Student: The binder covers a patch of strands and loops on the ferredoxin subunit of a bifunctional 3-phenylpropionate/cinnamic acid dioxygenase from Actinomycetes. What does that surface offer?

The target sequence is: MSYRVGPADQLPEGEGLLVEAKDSGAAEDIAVFHAEDGNFYALADECTHEVASLSEGWVEGCEIECPMHAASFDLRTGKALCLPATVDARTYKVDVVDGNLELDI

The starting minibinder, 92 residues long, is: ESERERAKRLLRELAKEFLRKALRARRFSDEGEVAYYSLLFLRRRLYKNYGVDASFDLVRSIYEELVASGNVRRLFERDGMVIAEVYARFAR

Predicted structure:
Amino acid sequence: MSYRVGPADQLPEGEGLLVEAKDSGAAEDIAVFHAEDGNFYALADECTHEVASLSEGWVEGCEIECPMHAASFDLRTGKALCLPATVDARTYKVDVVDGNLELDI
Amino acid sequence: ESERERAKRLLRELAKEFLRKALRARRFSDEGEVAYYSLLFLRRRLYKNYGVDASFDLVRSIYEELVASGNVRRLFERDGMVIAEVYARFAR
């Protein structure tokens, strides 16, 4: 299932965007990032079991730092990179199609 | 400018930057909303973004002052971390 998020050029490099489950029809909120390698990546937005939102964290290279626990994840794979994170983030496929970000949910 | 005053000023700039990121990520302005930032995250960003190596105790002291002045809603502890609950309206 493909969900059109919006124009890719409206998500600047180094920024995240929240895609709410109520809008996309996905089972959970998804964060879409424009990484510093120029590519787009998508992870489940909830950092752990807490209220933290990865879309609101700090993008550096192809990594995202959670603002709540200072945990980092690899944007390409979702892999937890340092403590306190020990559980990988779920990934979603996102592509640019006709100038728009499209999530595979 | 003292070490504390410099750290306080830069922590205010960081808070504005982080809140602007949160507002852009949500695609809405919501003055009633709060955002959550651990003091560890804020300390790391203070160092990485501005080269200021403030101690955790200094950062905590500054944030306790910001709570007392009404700029930060509260500090609380969760999962061994000290968390600042920051009003989104400080992005303005």

Tutor: It offers packing surfaces at Trp58, Pro67 and Met68, with acidic residues such as Glu15, Glu56 and Glu65 around them. The binder meets these mainly with two helices and its first and third strands. All structures and outcomes here are computed predictions, plausible but untested by measurement.

Student: What happens in the first trial, Glu17→Asp + Ala25→Val + Ile83→Tyr in the binder?

Tutor: Predicted affinity decreases. Originally, Glu17 rests against target Trp58, Ala25 makes a backbone hydrogen bond with target Leu18, and Ile83 touches target Met68. The variant has no reliable placement on the target, and the blame cannot be divided among the changes.

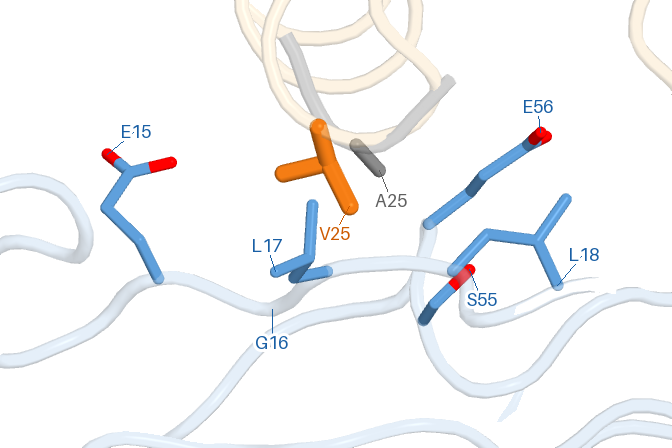
Ala25→Val overlaid on the earlier pose, with the old side chain gray, the new one orange, and target residues including Leu18 and Ser55 blue. Here and below, any dashes link polar atoms that lie close in one sampled model; the text counts only contacts that most of the models share.

Student: What about Ile83→Ser alone?

Tutor: It is predicted to be damaging. Isoleucine gives target Met68 a hydrophobic partner, which small, polar serine probably cannot replace. The variant's binding position is uncertain.

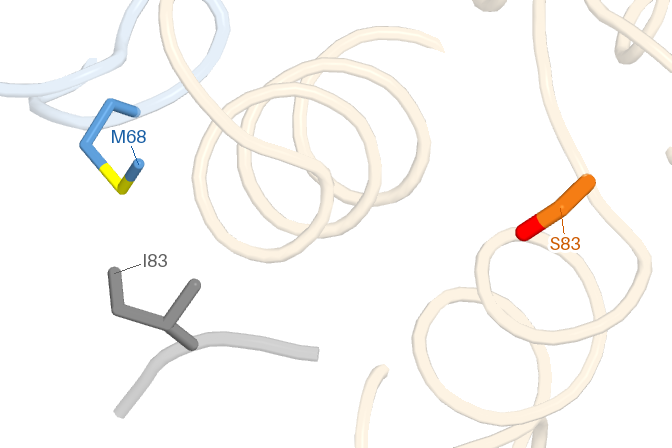
Ile83→Ser overlaid on the earlier pose, beside target Met68.

Student: And Arg24→His?

Tutor: Predicted affinity decreases. Arg24 forms a salt bridge with target Glu15, while the histidine variant finds no dependable docking arrangement. Histidine is shorter and mostly uncharged, so it likely suits that carboxylate less well.

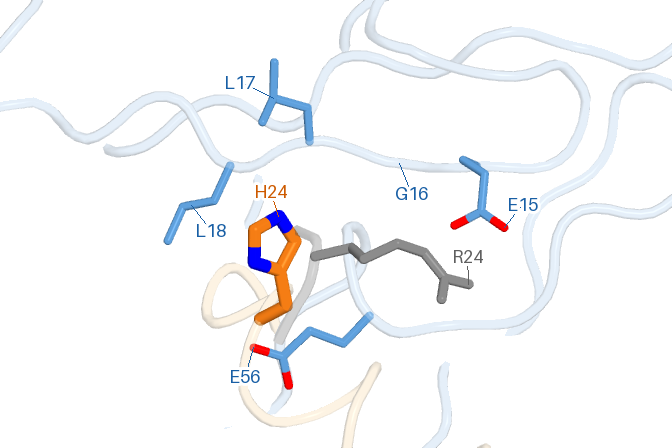
Arg24→His superimposed on the earlier pose, near target Glu15 and Leu17.

Student: How does Lys21→Trp fare?

Tutor: This is predicted to be damaging. Lys21 hydrogen-bonds to the target's Gly14 backbone, pairs with its Glu15 and lies against its Trp58. A bulky, neutral ring probably cannot fill those roles, and no clear binding mode emerges.

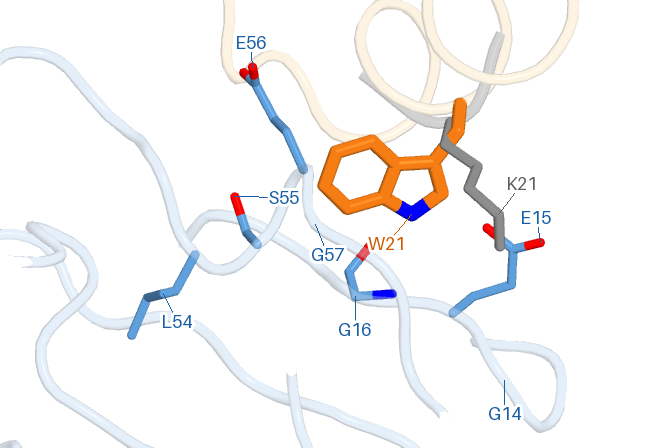
Lys21→Trp overlaid on the earlier pose, among target Gly14, Glu15 and Glu56.

Student: What does Glu31→Lys do?

Tutor: Predicted affinity increases, making this the best design so far. Glu31, in a binder loop, has no consistent target contact, whereas Lys31 reaches target Leu18. Nearby, binder Arg27 trades its contact with target Leu17 for a hydrogen bond to the target's Gln10 backbone, and binder Phe28 takes up Leu17. Binder Lys21 loses its salt bridge. The charge reversal may suit this acidic target and help the loop settle.

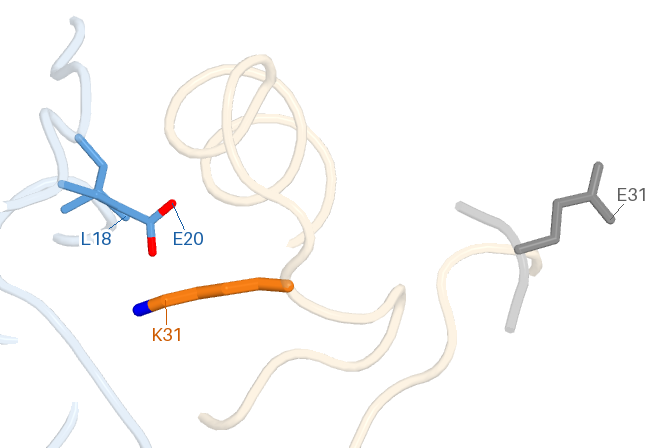
Glu31→Lys beside target Leu18 and Glu20, with the old binder overlaid on the new pose.

Student: Keeping Lys31, what about Tyr37→Met + Phe41→Asn + Ile83→Leu?

Tutor: Predicted affinity decreases sharply. Phe41 spans the target's Trp58, Glu65, Cys66 and Pro67; asparagine gives up that packing for hydrogen bonds to the target backbone and a contact with its Ala70. Met37 only grazes target Pro67, where tyrosine packs, while Leu83 still meets target Met68. Binder Ser38 also loses its backbone bond to Pro67. Lost aromatic packing is a plausible cause, though no change is isolated.

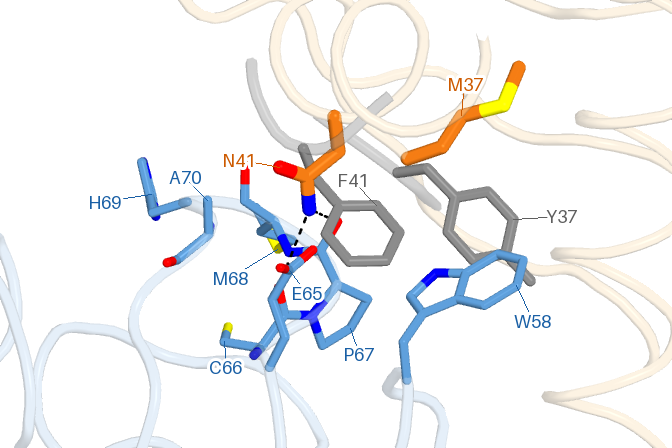
Phe41→Asn + Tyr37→Met with target residues including Trp58, Cys66 and Pro67.

Student: And Lys21→Leu + Lys31→Glu + Ile83→Leu?

Tutor: The combination is predicted to be severely damaging. It removes the amine with which Lys21 can hydrogen-bond to target Gly14, undoes the favorable change beside target Leu18, and reshapes a partner of target Met68. The variant cannot be placed with confidence, and each change's share is unknown.

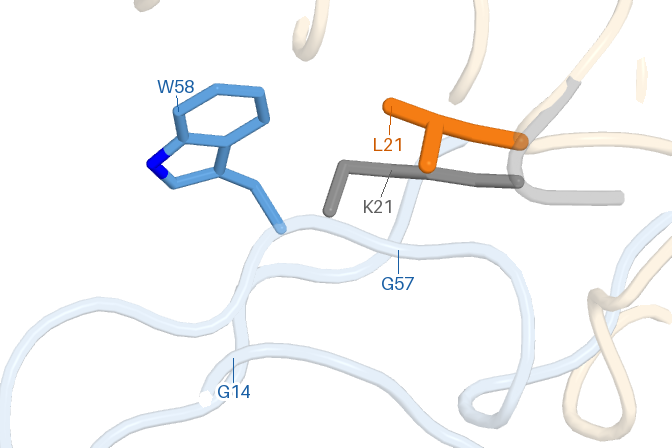
Lys21→Leu overlaid on the earlier pose, near target Gly14, Gly57 and Trp58.

Student: What comes of Met81→Leu?

Tutor: It is predicted to be advantageous and joins Lys31 in the best design so far. Met81 touches target His69, while leucine contacts both His69 and Met68. Binder Phe18 also gains contacts with target Glu56 and Pro67, although some others fade. The compact, branched side chain may fit this target loop more snugly.

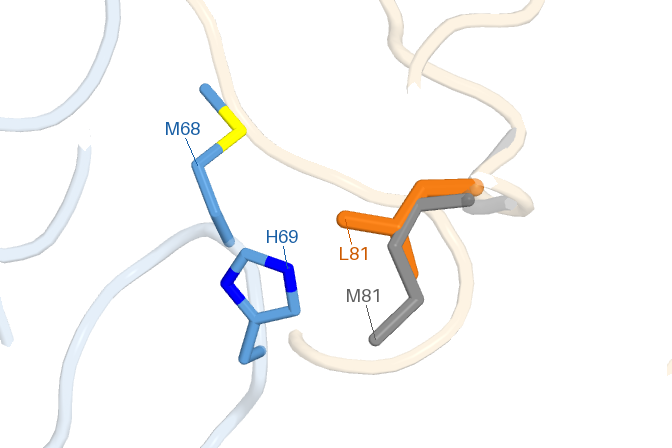
Met81→Leu beside target Met68 and His69.

Student: On that design, what does Ala25→Thr do?

Tutor: Predicted affinity decreases greatly. Ala25 sits against target Ser55 and Glu56 while its backbone bonds to target Leu18. Such a close approach probably leaves little room for a branched side chain, and the threonine variant has no trustworthy pose.

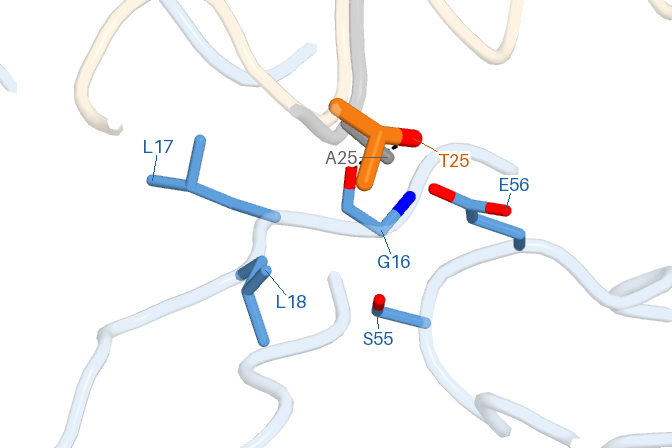
Ala25→Thr near target Leu18, Ser55 and Glu56.

Student: What about Arg45→Lys?

Tutor: It is predicted to be strongly damaging. From the second helix, Arg45 bridges to both Glu60 and Glu65 of the target and leans on its Trp58. Lysine keeps Glu65 and Trp58 but misses Glu60. Since the charge is unchanged, arginine's reach and broad guanidinium group likely matter.

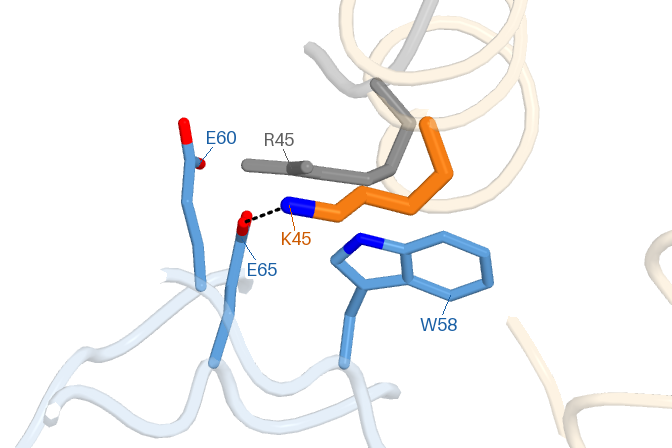
Arg45→Lys with target Trp58, Glu60 and Glu65.

Student: And Ala25→Leu?

Tutor: Predicted affinity decreases steeply. Alanine's close fit by target Leu18, Ser55 and Glu56 gives way to an unresolved binding mode. Polar threonine and nonpolar leucine both fare badly, as does the combination containing valine, which suggests a limit on size.

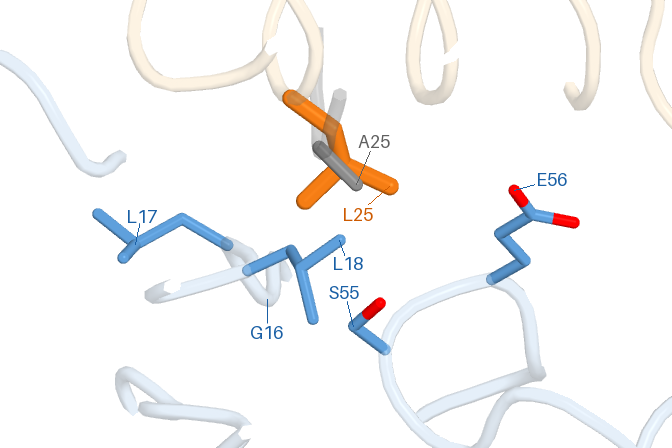
Ala25→Leu near target Leu18, Ser55 and Glu56.

Student: How does Leu14→Lys + Ala22→Thr + Ser29→Thr turn out?

Tutor: Together they are predicted to be very damaging. The original residues touch target Trp58, Glu56 and Glu20, respectively. Charge beside the tryptophan or added bulk at either small residue could be responsible, but without a reliable complex the contacts cannot say which.

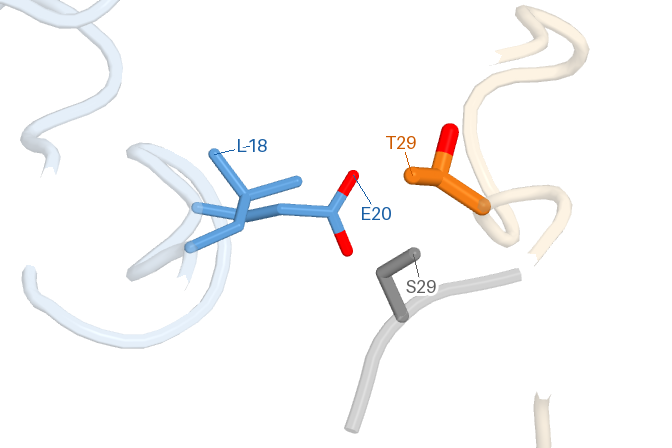
Ser29→Thr superimposed on the earlier pose, beside target Leu18 and Glu20.

Student: What is the effect of Ala22→Leu?

Tutor: Predicted affinity decreases. Leucine lies against target Glu56 just as alanine does, and binder Leu40 even regains contact with target Ala70. The contacts do not explain the decline, though a larger greasy group may be unwelcome beside a carboxylate.

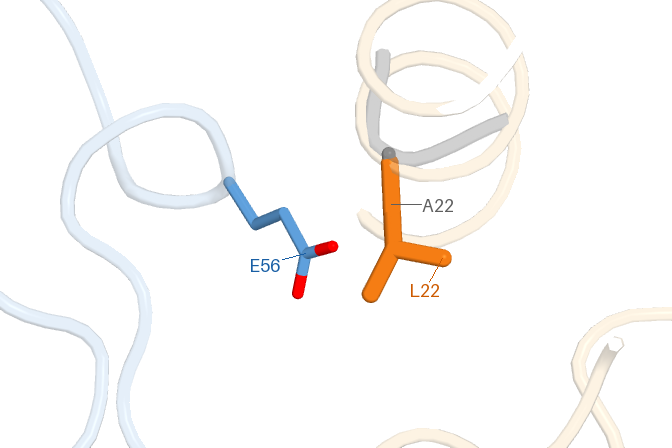
Ala22→Leu beside target Glu56.

Student: And Arg26→Gln?

Tutor: The change is predicted to be damaging. A salt bridge with target Glu56 becomes a hydrogen bond from a neutral amide, and binder Phe18 loses touch with target Glu56 and Pro67. A new salt bridge between binder Asp30 and target Lys22 apparently does not compensate.

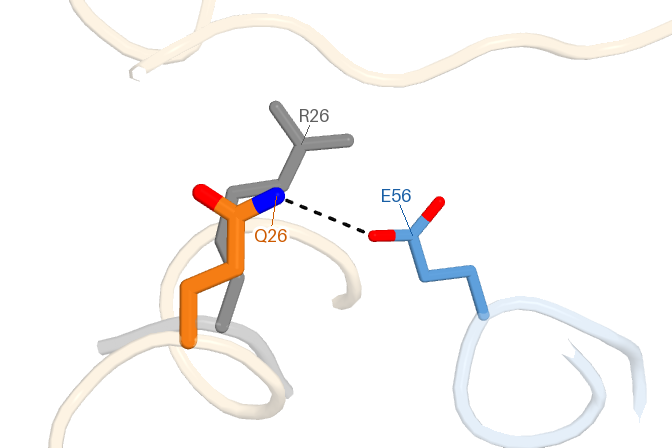
Arg26→Gln beside target Glu56.

Student: What about Arg26→Lys?

Tutor: Predicted affinity decreases by a large margin. Lysine scarcely reaches target Glu56, and the same binder Phe18 contacts disappear. Taken with glutamine, this suggests that the position needs both positive charge and the geometry to engage the carboxylate.

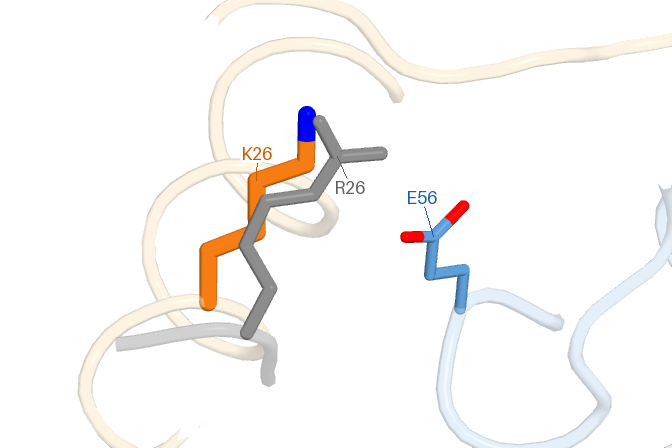
Arg26→Lys beside target Glu56.

Student: What happens with Leu19→Ala + Val86→Ile + Ala88→Leu?

Tutor: Predicted affinity increases greatly, and all three enter the best design so far. None of these positions consistently touches the target, before or after. Elsewhere, binder Tyr37 now packs against target Glu56 and Pro67 and hydrogen-bonds to the Glu56 backbone, while binder Glu17 and Phe18 give up contacts. Repacking within the binder may present Tyr37 better, but no single change can be credited.

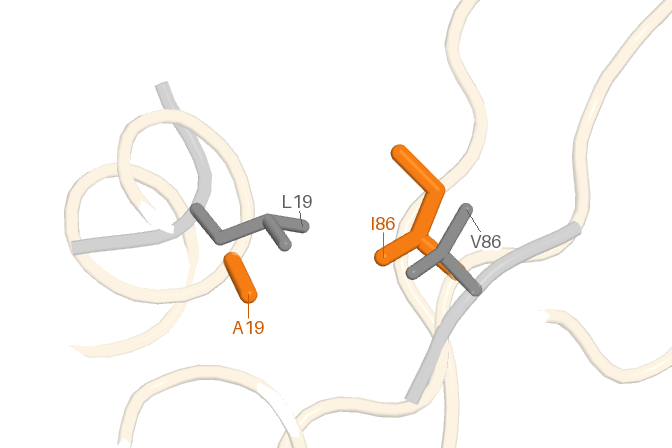
Leu19→Ala + Val86→Ile, with no target residue near enough to be drawn.

Student: From there, what does Ala22→Met do?

Tutor: It is predicted to be highly damaging. Methionine keeps alanine's contact with target Glu56, but binder Tyr37 stops packing there, and binder Tyr36 leaves target Val51. Crowding around Glu56 would fit this result and the earlier leucine and threonine variants.

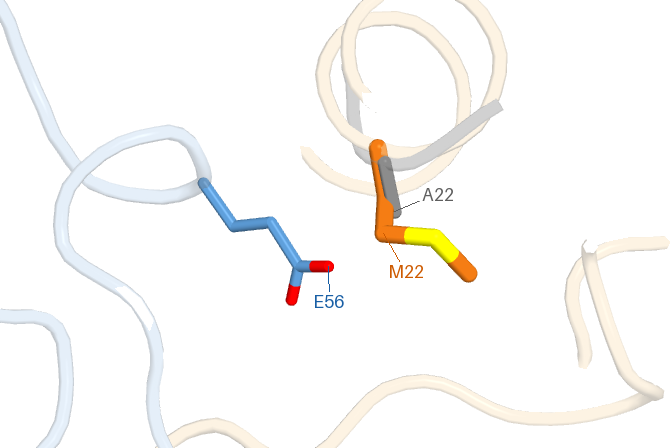
Ala22→Met beside target Glu56.

Student: And Ser38→Ala?

Tutor: Predicted affinity decreases sharply. Ser38, on the binder's first strand, pairs its backbone with that of target Pro67, touches target Met68 and hydrogen-bonds to the Met68 backbone. Alanine lacks the hydroxyl that likely secures this arrangement, and the variant's placement becomes uncertain.

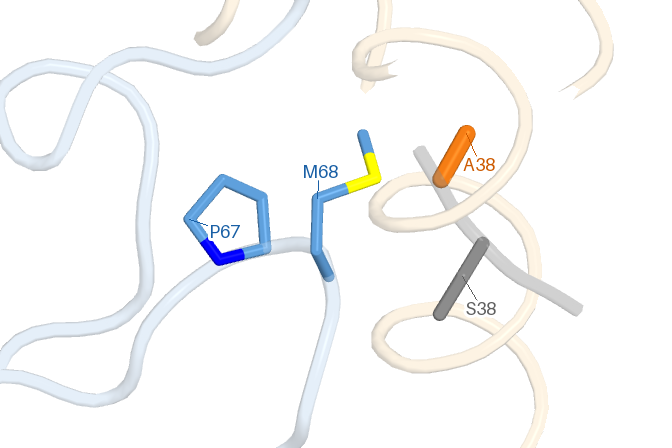
Ser38→Ala overlaid on the earlier pose, beside target Pro67 and Met68.

Student: Which design is best overall?

Tutor: The one carrying Leu19→Ala + Glu31→Lys + Met81→Leu + Val86→Ile + Ala88→Leu. Its predicted affinity is far above that of the start, and its interface is modelled with confidence.

Its sequence is: ESERERAKRLLRELAKEFARKALRARRFSDKGEVAYYSLLFLRRRLYKNYGVDASFDLVRSIYEELVASGNVRRLFERDGLVIAEIYLRFAR

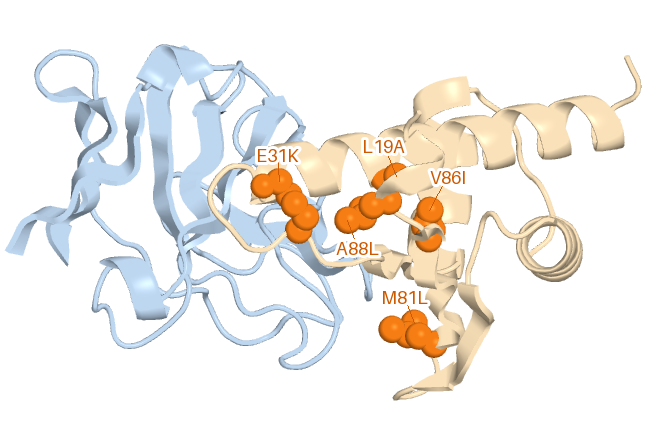
The whole final complex, with the target pale blue, the binder pale orange, and side chains that differ from the start as orange spheres.

Student: So what does this target want from a binder?

Tutor: The predictions favor arginines at binder positions 24, 26 and 45, facing target Glu15, Glu56 and Glu65. They favor alanine at 22 and 25, where the first helix comes close to the target, lysine at 21, and serine at 38 to engage the target's backbone.

For packing, they favor binder Leu81 and Ile83 against target Met68. The aromatic binder residues Tyr37 and Phe41 cover target Pro67, with Phe41 also reaching Trp58, though the evidence for them comes from combined changes. Binder Lys31 and the grouped Ala19, Ile86 and Leu88 are favored too, despite having no steady target contact in the final model, so positions outside the interface deserve attention.

The predictions argue against adding bulk at the close-fitting alanines, removing the Ser38 hydroxyl, making hydrophobic contacts polar, or treating lysine as interchangeable with arginine.